# Nanobody substitutions against an ascidian CBF/NF-Y histone-domain protein

The starting design was a 114-residue nanobody, seated against a mostly helical patch of a transcription factor CBF/NF-Y/archaeal histone domain-containing protein from Ascidiacea. The target sequence may be just one domain of that protein.

Target: MSEVITESGSPEQLKPDTAALDNETEKSERATKLPLARIRTLIKADPHVTIASQESVFLIAKSTELFIDSLAKNMYKITQQQKRKTMYKKDLETVIEILDEFAFLEGTTD

Starting nanobody: DVQLQESGGGLVQAGGSLRLSCAASGSILDLDVVGWWRQAPGKEREFVARISNGGNIKLADSVKGRFTISIDSAENTLALQMNRLKPEDTAVYYCFAFDKRLYWGQGTQVTVSS

Predicted complex (target, then binder):
């Protein structure tokens, strides 16, 4: 598993300690489904971003997953209300028009 | 379930004004979003205006400067004031609300003659 390599671990161990830690549960809770290396690449696509800490990358990735969940759930409410099973572009257009938290997506459906 | 009923539609001359109202079965202020869509004959529904529970208003570009959306909390109604009406505004106007799901009214006909 990836966590082992990393980190935190580190070694030592010989000293099986510490380190190892309490960590397995915590690592599971902090896992993301999006690949952090890809998120880091996206963050650094802005030329003004020179350094992003690992914690910042993780928090952005986690926030992105929460955003996807929220957007999809709201779109699907529209889909179901229209007696459809498939979400379409028009469901996104509706969500963008009616919900403040998604208004920043205006223009993405062009 | 939220029940919505529009009123105030009718026939009006171009350049005239009309005020639509939408009554809701529950408190309008408890709904996440309320607003108006319209459907002209042979066309898909078109967004007109909405107001969110935070008070943020959005109007379609085609009606900006001519239409005003508001809530009358004392009457528990949503209103659409339509000024400088054009024949292109002819449509059935639907009140909608979004709160966990989308609710629609029955629609009220607005006809703008030239």
């Amino acid at each position: 598993m990836s966590e082992v390599i990393t980190e935190s671990g580190s070694p030592e161990q010989l000293k099986p300690d510490t380190a190892a830690l309490d960590n397995e549960t915590e690592k599971s809770e902090r896992a993301t489904k999006l690949p952090l290396a890809r998120i880091r690449t996206l963050i650094k696509a802005d030329p003004h971003v020179t350094i992003a800490s690992q914690e910042s990358v993780f928090l952005i990735a986690k926030s992105t997953e929460l955003f996807i969940d929220s957007l999809a759930k709201n779109m699907y409410k529209i889909t179901q209300q229209q007696k459809r099973k498939t979400m379409y572009k028009k469901d996104l257009e509706t969500v963008i028009e009616i919900l403040d938290e998604f208004a920043f997506l205006e223009g993405t459906t062009d | 379930d939220v029940q919505l009923q529009e009123s105030g539609g009718g026939l009006v001359q171009a350049g005239g004004s009309l005020r639509l109202s939408c009554a809701a079965s529950g408190s309008i202020l408890d709904l996440d979003v309320v607003g108006w869509w319209r459907q002209a004959p042979g066309k898909e529904r078109e967004f007109v205006a909405r107001i969110s529970n935070g008070g943020n208003i959005k109007l379609a570009d085609s009606v900006k400067g001519r239409f005003t959306i508001s809530i009358d909390s004392a009457e528990n109604t949503l209103a659409l004031q339509m000024n400088r009406l054009k024949p292109e505004d002819t449509a059935v106007y639907y009140c909608f609300a979004f709160d966990k799901r989308l609710y629609w009214g029955q629609g009220t006909q607005v006809t703008v003659s030239s």

All structures were modelled, and every outcome came from comparing predicted interfaces rather than from measurement. Numbering runs sequentially along each chain, not by an antibody scheme, and residues belong to the nanobody unless marked as the target's.

V33 in CDR1, R50 in CDR2, and F96 and F98 in CDR3 gathered around target I98. R50 also formed a salt bridge with target D100, which took hydrogen bonds from S52 and N56. Framework F47 and CDR2's K58 rested on target E97, with K58 also pairing with target E106. In CDR3, L102 lay against target I78 and Q81.

Each candidate was made from the parent, meaning the best design up to that point, and compared with it.

## F96->R + L102->F

The F96->R + L102->F variant kept about the parent's predicted strength, but in a different pose. F96 had packed on target I98, whereas R96 formed a salt bridge with target E97. F102 also settled on target E97, leaving leucine's place at target I78 and Q81. The new contacts may have offset the old, and the parent was retained.

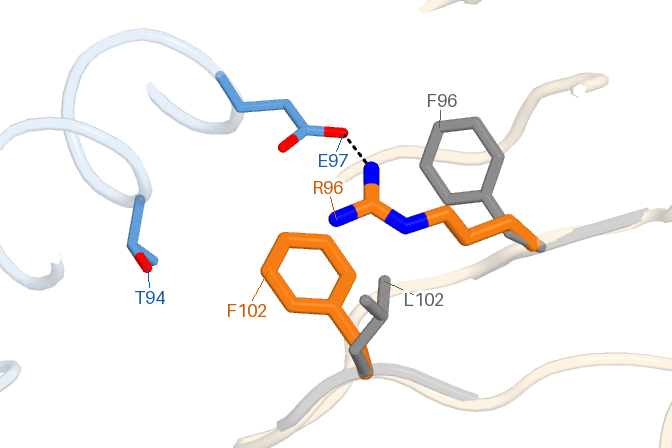
F96->R + L102->F near target T94 and E97, with the old binder laid onto the new pose, old side chains gray, new ones orange and target residues blue. The close-ups each come from a single predicted structure, whose polar contacts are dashed; only those that persist from model to model count as bonds in the text.

## K100->D

With K100->D, predicted binding came out stronger, and this candidate became the parent. Both side chains at this CDR3 position only grazed target K77, but F98 now packed on that lysine and the D99 backbone hydrogen-bonded to it. Replacing a positive charge with a negative one plausibly let the loop settle closer.

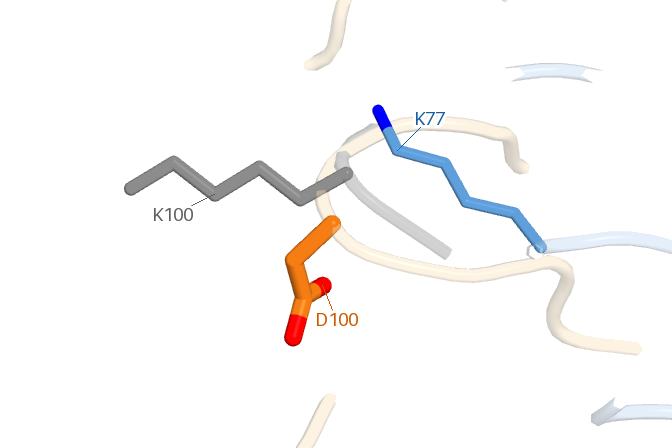
K100->D beside target K77.

## N56->W + L102->G

For N56->W + L102->G, predicted binding deteriorated sharply, and no reliable pose emerged. Tryptophan put a bulky ring where asparagine had hydrogen-bonded to target D100, while glycine removed the side chain covering target I78 and Q81. Either change could have been responsible.

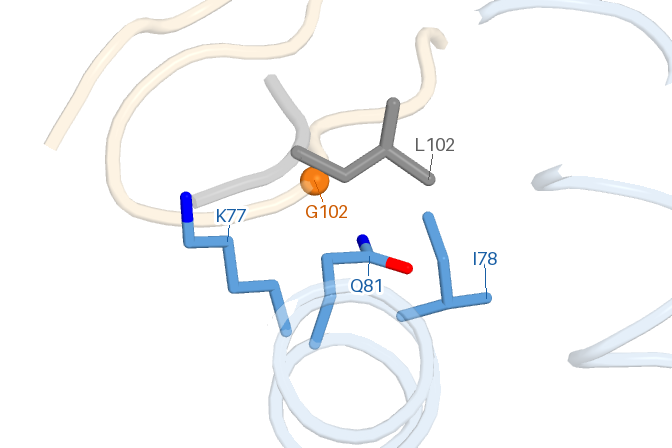
L102->G with target K77, I78 and Q81.

## F98->Q

Predicted affinity for F98->Q fell steeply, and the model could not place the nanobody with confidence. The phenyl ring had lain against target K77, I78, I98 and L99. A polar amide was probably a poor match for this largely hydrophobic surface.

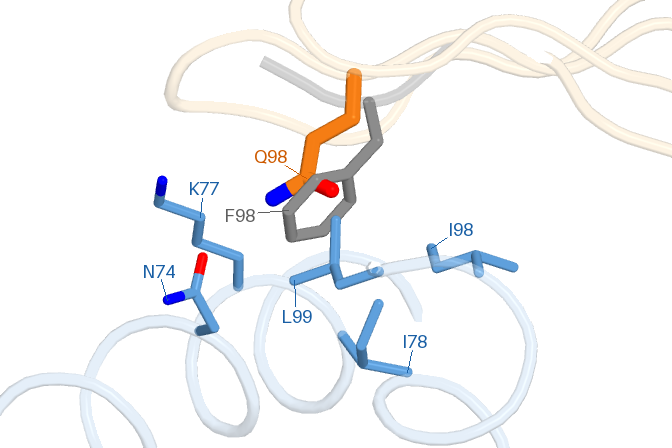
F98->Q laid onto the parent's pose, among target N74, K77, I78, I98 and L99.

## D30->S

D30->S left predicted affinity level, and the parent stayed. Neither residue at this CDR1 position made lasting contact with the target, which likely explains why losing the charge mattered so little.

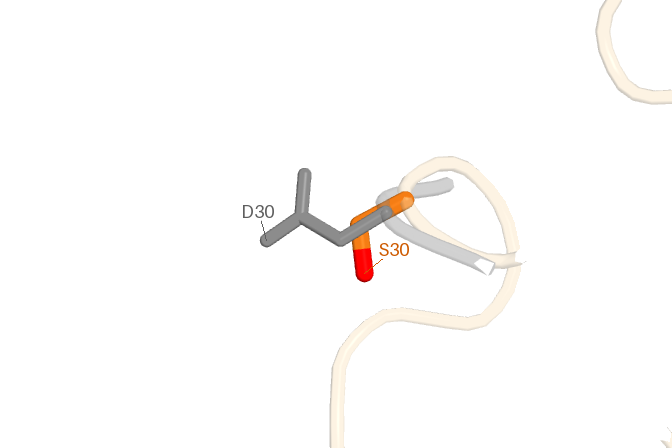
D30->S, with no target residue near enough to draw.

## K58->I + L102->V

The K58->I + L102->V variant lost much of the parent's predicted strength and had no dependable pose. Isoleucine could not replace the salt bridges from K58 to target E97 and E106, and valine offered less reach toward target I78 and Q81. The two effects could not be separated.

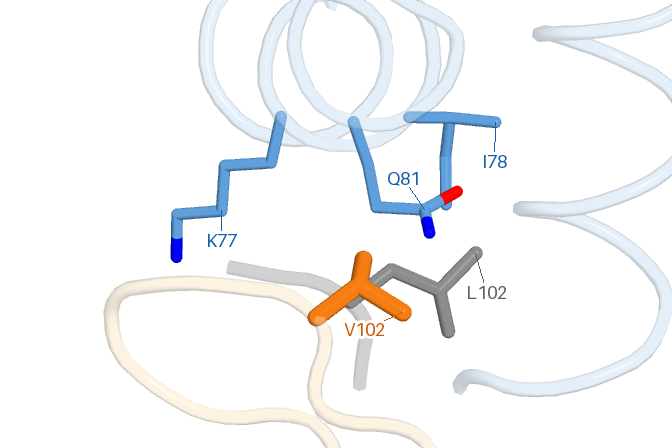
L102->V with target K77, I78 and Q81.

## L102->Y

With L102->Y, modelled binding came out weaker than the parent's. Tyrosine traded leucine's packing on target I78 and Q81 for packing on target I98 and a backbone hydrogen bond to target Q81. Framework W37 reached target T94, and the nanobody's D100 paired with target K77. However, F98 lost target I78, and D99 lost its backbone bond to target K77, suggesting that the large ring displaced the loop.

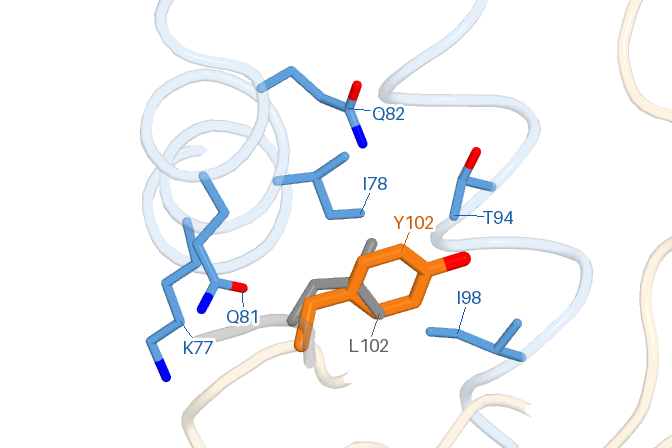
L102->Y among target K77, I78, Q81, T94 and I98.

## F98->L

For F98->L, predicted binding held steady, and the substitution was not kept. Leucine stayed on target K77 and L99 but no longer reached target I78 or I98. V33 picked up target L99 and W37 target T94, while K58 lost its salt bridges. A hydrophobic side chain could apparently serve here without being aromatic.

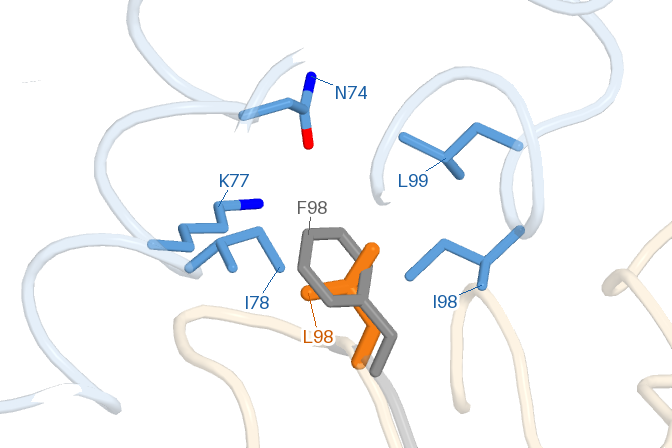
F98->L among target N74, K77, I78, I98 and L99.

## F98->R

Predicted affinity for F98->R dropped far below the parent's, leaving no trustworthy pose. Arginine would have brought a charge onto the hydrophobic patch that phenylalanine covered, next to the positive target K77. Both features were probably unfavorable.

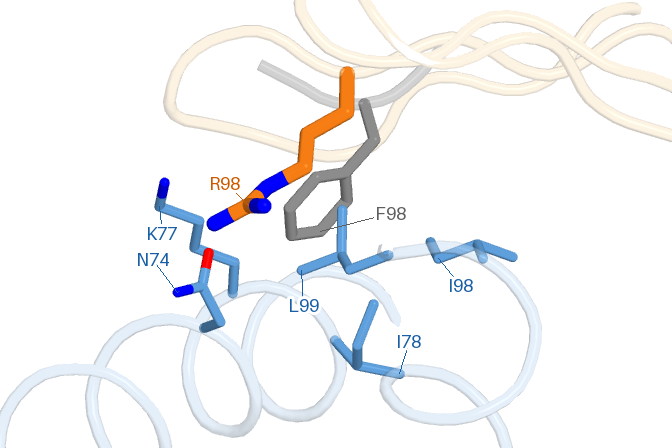
F98->R laid onto the parent's pose, among target N74, K77, I78, I98 and L99.

## S52->R

S52->R gave about the same predicted affinity and was not carried forward. Serine's hydrogen bond to target D100 gave way to a salt bridge with target E101. N56 also lost its bond to target D100, and K58 exchanged its pairing with target E106 for a hydrogen bond to the backbone of target E97. The gains and losses seemed to cancel.

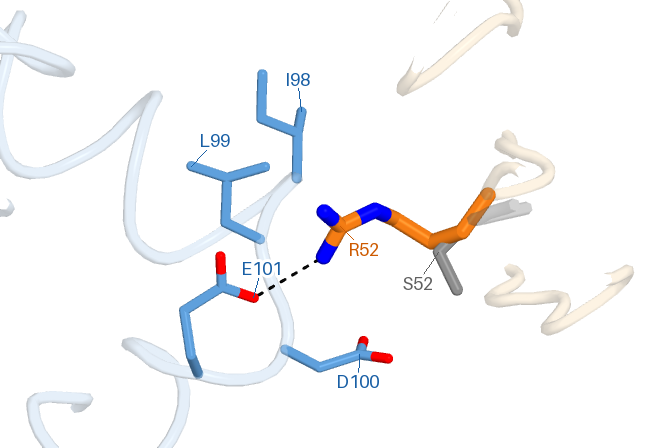
S52->R with target I98, L99, D100 and E101.

## F98->G

The F98->G variant lost a great deal of predicted strength, and its placement was uncertain. Glycine left nothing to cover target K77, I78, I98 and L99, and may also have loosened CDR3.

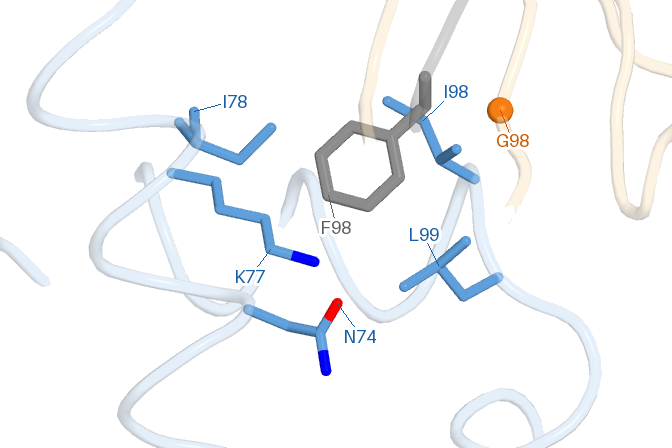
F98->G with target N74, K77, I78, I98 and L99.

## D99->G

With D99->G, computed binding came out stronger, making this the new parent. The backbone hydrogen bond to target K77 survived, and K58 lost its salt bridge to target E106, so the contacts did not explain the gain. Glycine may have let CDR3 bend more comfortably.

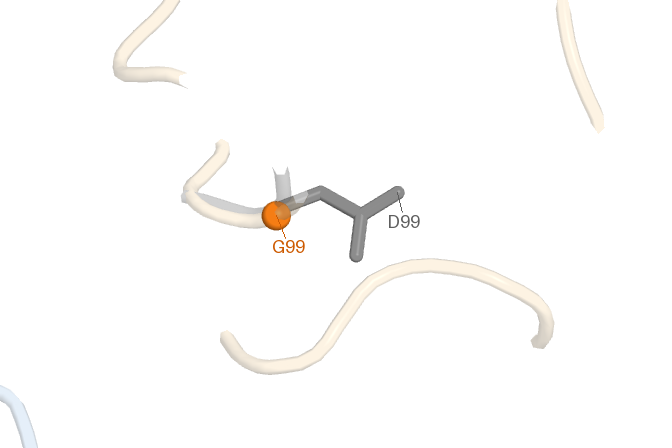
D99->G, with no target residue close enough to show.

## K58->N + L102->H

For K58->N + L102->H, predicted binding deteriorated badly. Asparagine gave up the salt bridge to target E97 and only brushed target D100. Histidine still packed on target I78 and Q81, but framework W104 lost its hydrogen bond to the latter. New contacts from W37 to target T94 and from R50 to the backbone of target E97 evidently did not compensate. Neither substitution could be blamed alone.

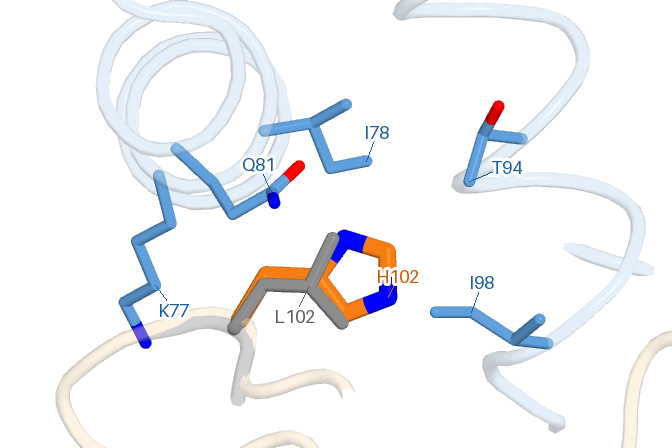
L102->H among target K77, I78, Q81, T94 and I98.

## F98->G with G99 in place

Predicted affinity for F98->G fell sharply on this parent too, again without a convincing pose. The ring had by now extended its contacts to target N74, and removing it presumably stripped the core of the interface.

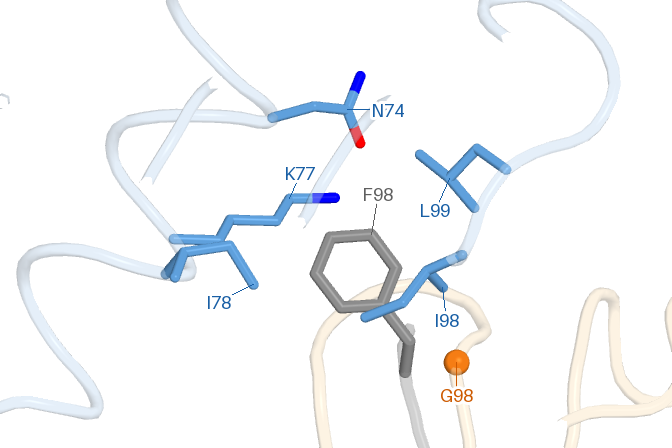
F98->G among target N74, K77, I78, I98 and L99.

## L102->M

L102->M brought a gain in predicted affinity and was carried forward. Methionine kept leucine's packing on target I78 and Q81 and also reached target I98, while W37 gained contact with target E97. A flexible, unbranched, nonpolar chain seemed well suited to spanning the two isoleucines.

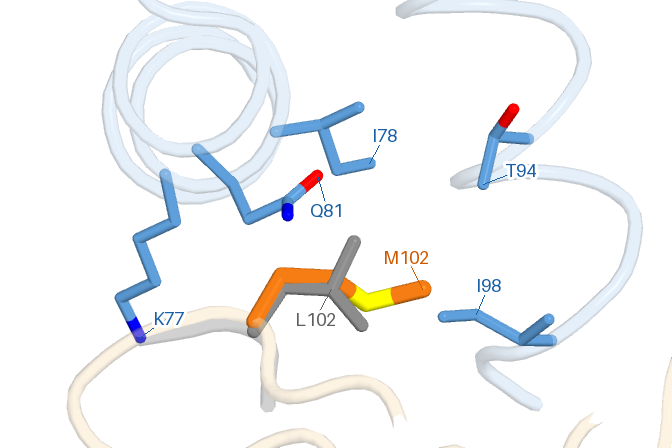
L102->M among target K77, I78, Q81, T94 and I98.

## R50->K + S52->I

The R50->K + S52->I variant lost predicted strength against the parent. Lysine preserved arginine's contacts, including the salt bridge to target D100, and added a bond to the backbone of target E97. Isoleucine could only pack on target D100, where serine had hydrogen-bonded. N56 lost its bond to that aspartate too, F47 left target I98, and K58 released the backbone of target E97. Poorer hydrogen bonding may have been the cost, though neither substitution was tested alone.

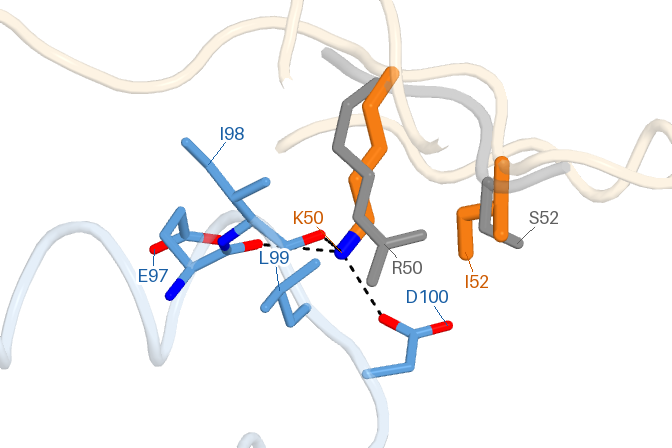
R50->K + S52->I with target E97, I98, L99 and D100.

## N56->E + G99->A

With N56->E + G99->A, predicted binding came out weaker. Glutamate replaced a hydrogen bond to target D100 with a like charge close beside it, while alanine kept the backbone bond to target K77. W37 lost target E97 and I98, and K58 its bond to the backbone of target E97. Repulsion was a plausible cause, but alanine could also have constrained the loop.

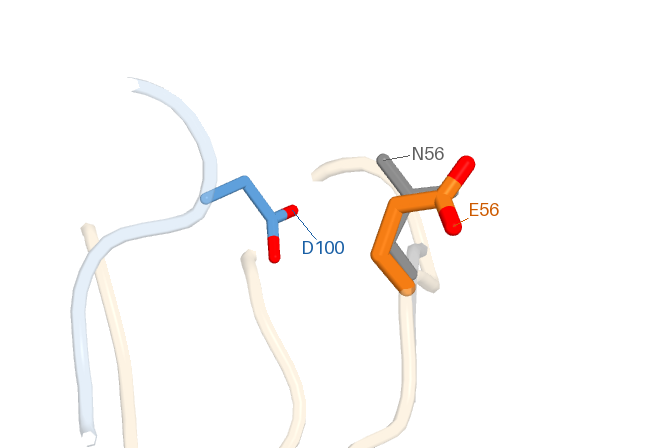
N56->E beside target D100.

## M102->R

For M102->R, predicted binding deteriorated severely. Arginine still touched target I78 and made a backbone hydrogen bond to target Q81, but lost methionine's packing on target Q81 and I98. W37 came away from target E97 and I98, and K58 from the backbone of target E97, although N56 gained packing on target D100. A charged group probably fitted poorly between the isoleucines.

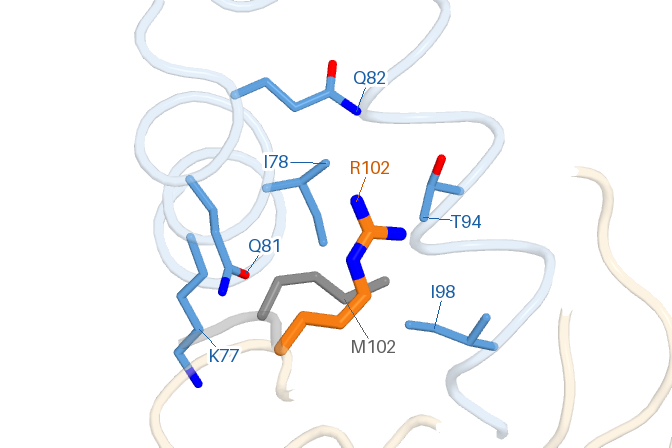
M102->R among target K77, I78, Q81, T94 and I98.

## V33->S + R101->K

Predicted affinity for V33->S + R101->K went up, and both substitutions were kept. Serine retained valine's packing on target I98 and added a hydrogen bond to its backbone. K101 in CDR3, like the arginine before it, only skimmed target K77. R50 gained packing on target D100 and a bond to the backbone of target E97, and S52 bonded to the backbone of target D100. F47 lost target I98, and K58 its bond to the backbone of target E97. Serine's new bond offered a possible explanation, but its effect was not isolated.

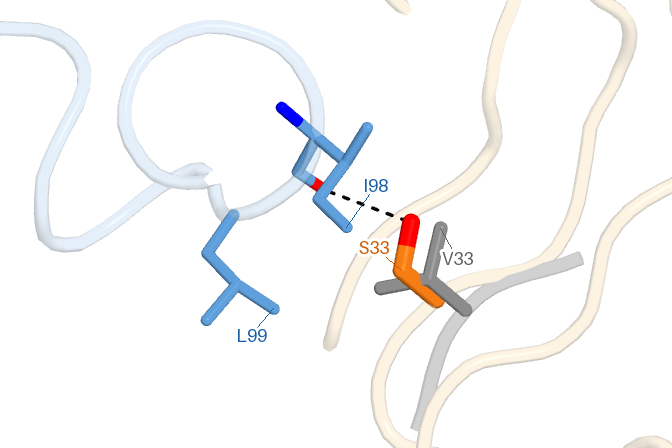
V33->S with target I98 and L99.

## The resulting design

The best design overall carried V33->S + D99->G + K100->D + R101->K + L102->M. It was predicted to bind far more strongly than the start, with a confidently modelled interface.

Final nanobody: DVQLQESGGGLVQAGGSLRLSCAASGSILDLDSVGWWRQAPGKEREFVARISNGGNIKLADSVKGRFTISIDSAENTLALQMNRLKPEDTAVYYCFAFGDKMYWGQGTQVTVSS

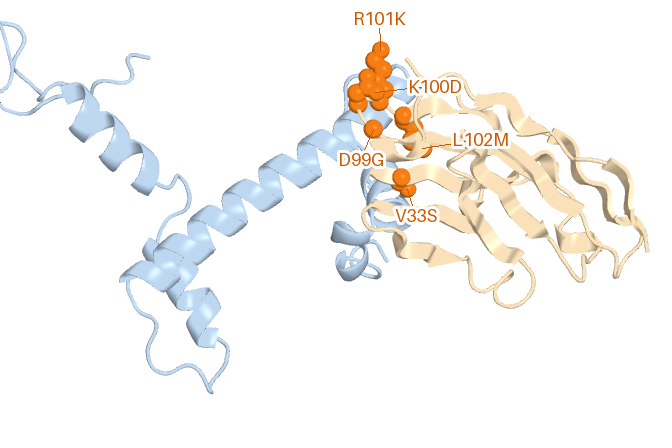
The whole final complex, with the target pale blue, the nanobody pale orange and side chains that differ from the start as orange spheres.

## What the predictions favored

The predictions favored hydrophobic cover around target I78, I98 and L99. Position 98 of the nanobody needed a sizeable nonpolar side chain, either phenylalanine or leucine, while glutamine, arginine and glycine were strongly disfavored. At 102, methionine did best and leucine served, whereas tyrosine and especially arginine lowered predicted affinity. F96 and W37 completed the packing on target I98, and W104 held target Q81.

The acidic edge was met by hydrogen-bond donors and positive charges: R50, S52 and N56 around target D100, K58 at target E97 and E106, and S33 at the backbone of target I98. Candidates that replaced N56 or K58, or put isoleucine at 52, all fared worse, though each carried a second substitution. Arginine at 52 was tolerated. Framework E44 added a salt bridge to target K90.

Near target K77, the predictions preferred glycine to aspartate at nanobody position 99, and aspartate to lysine at 100. They argued mainly against emptying the hydrophobic center or putting polar and charged groups into it and, more tentatively, against placing a negative charge next to target D100.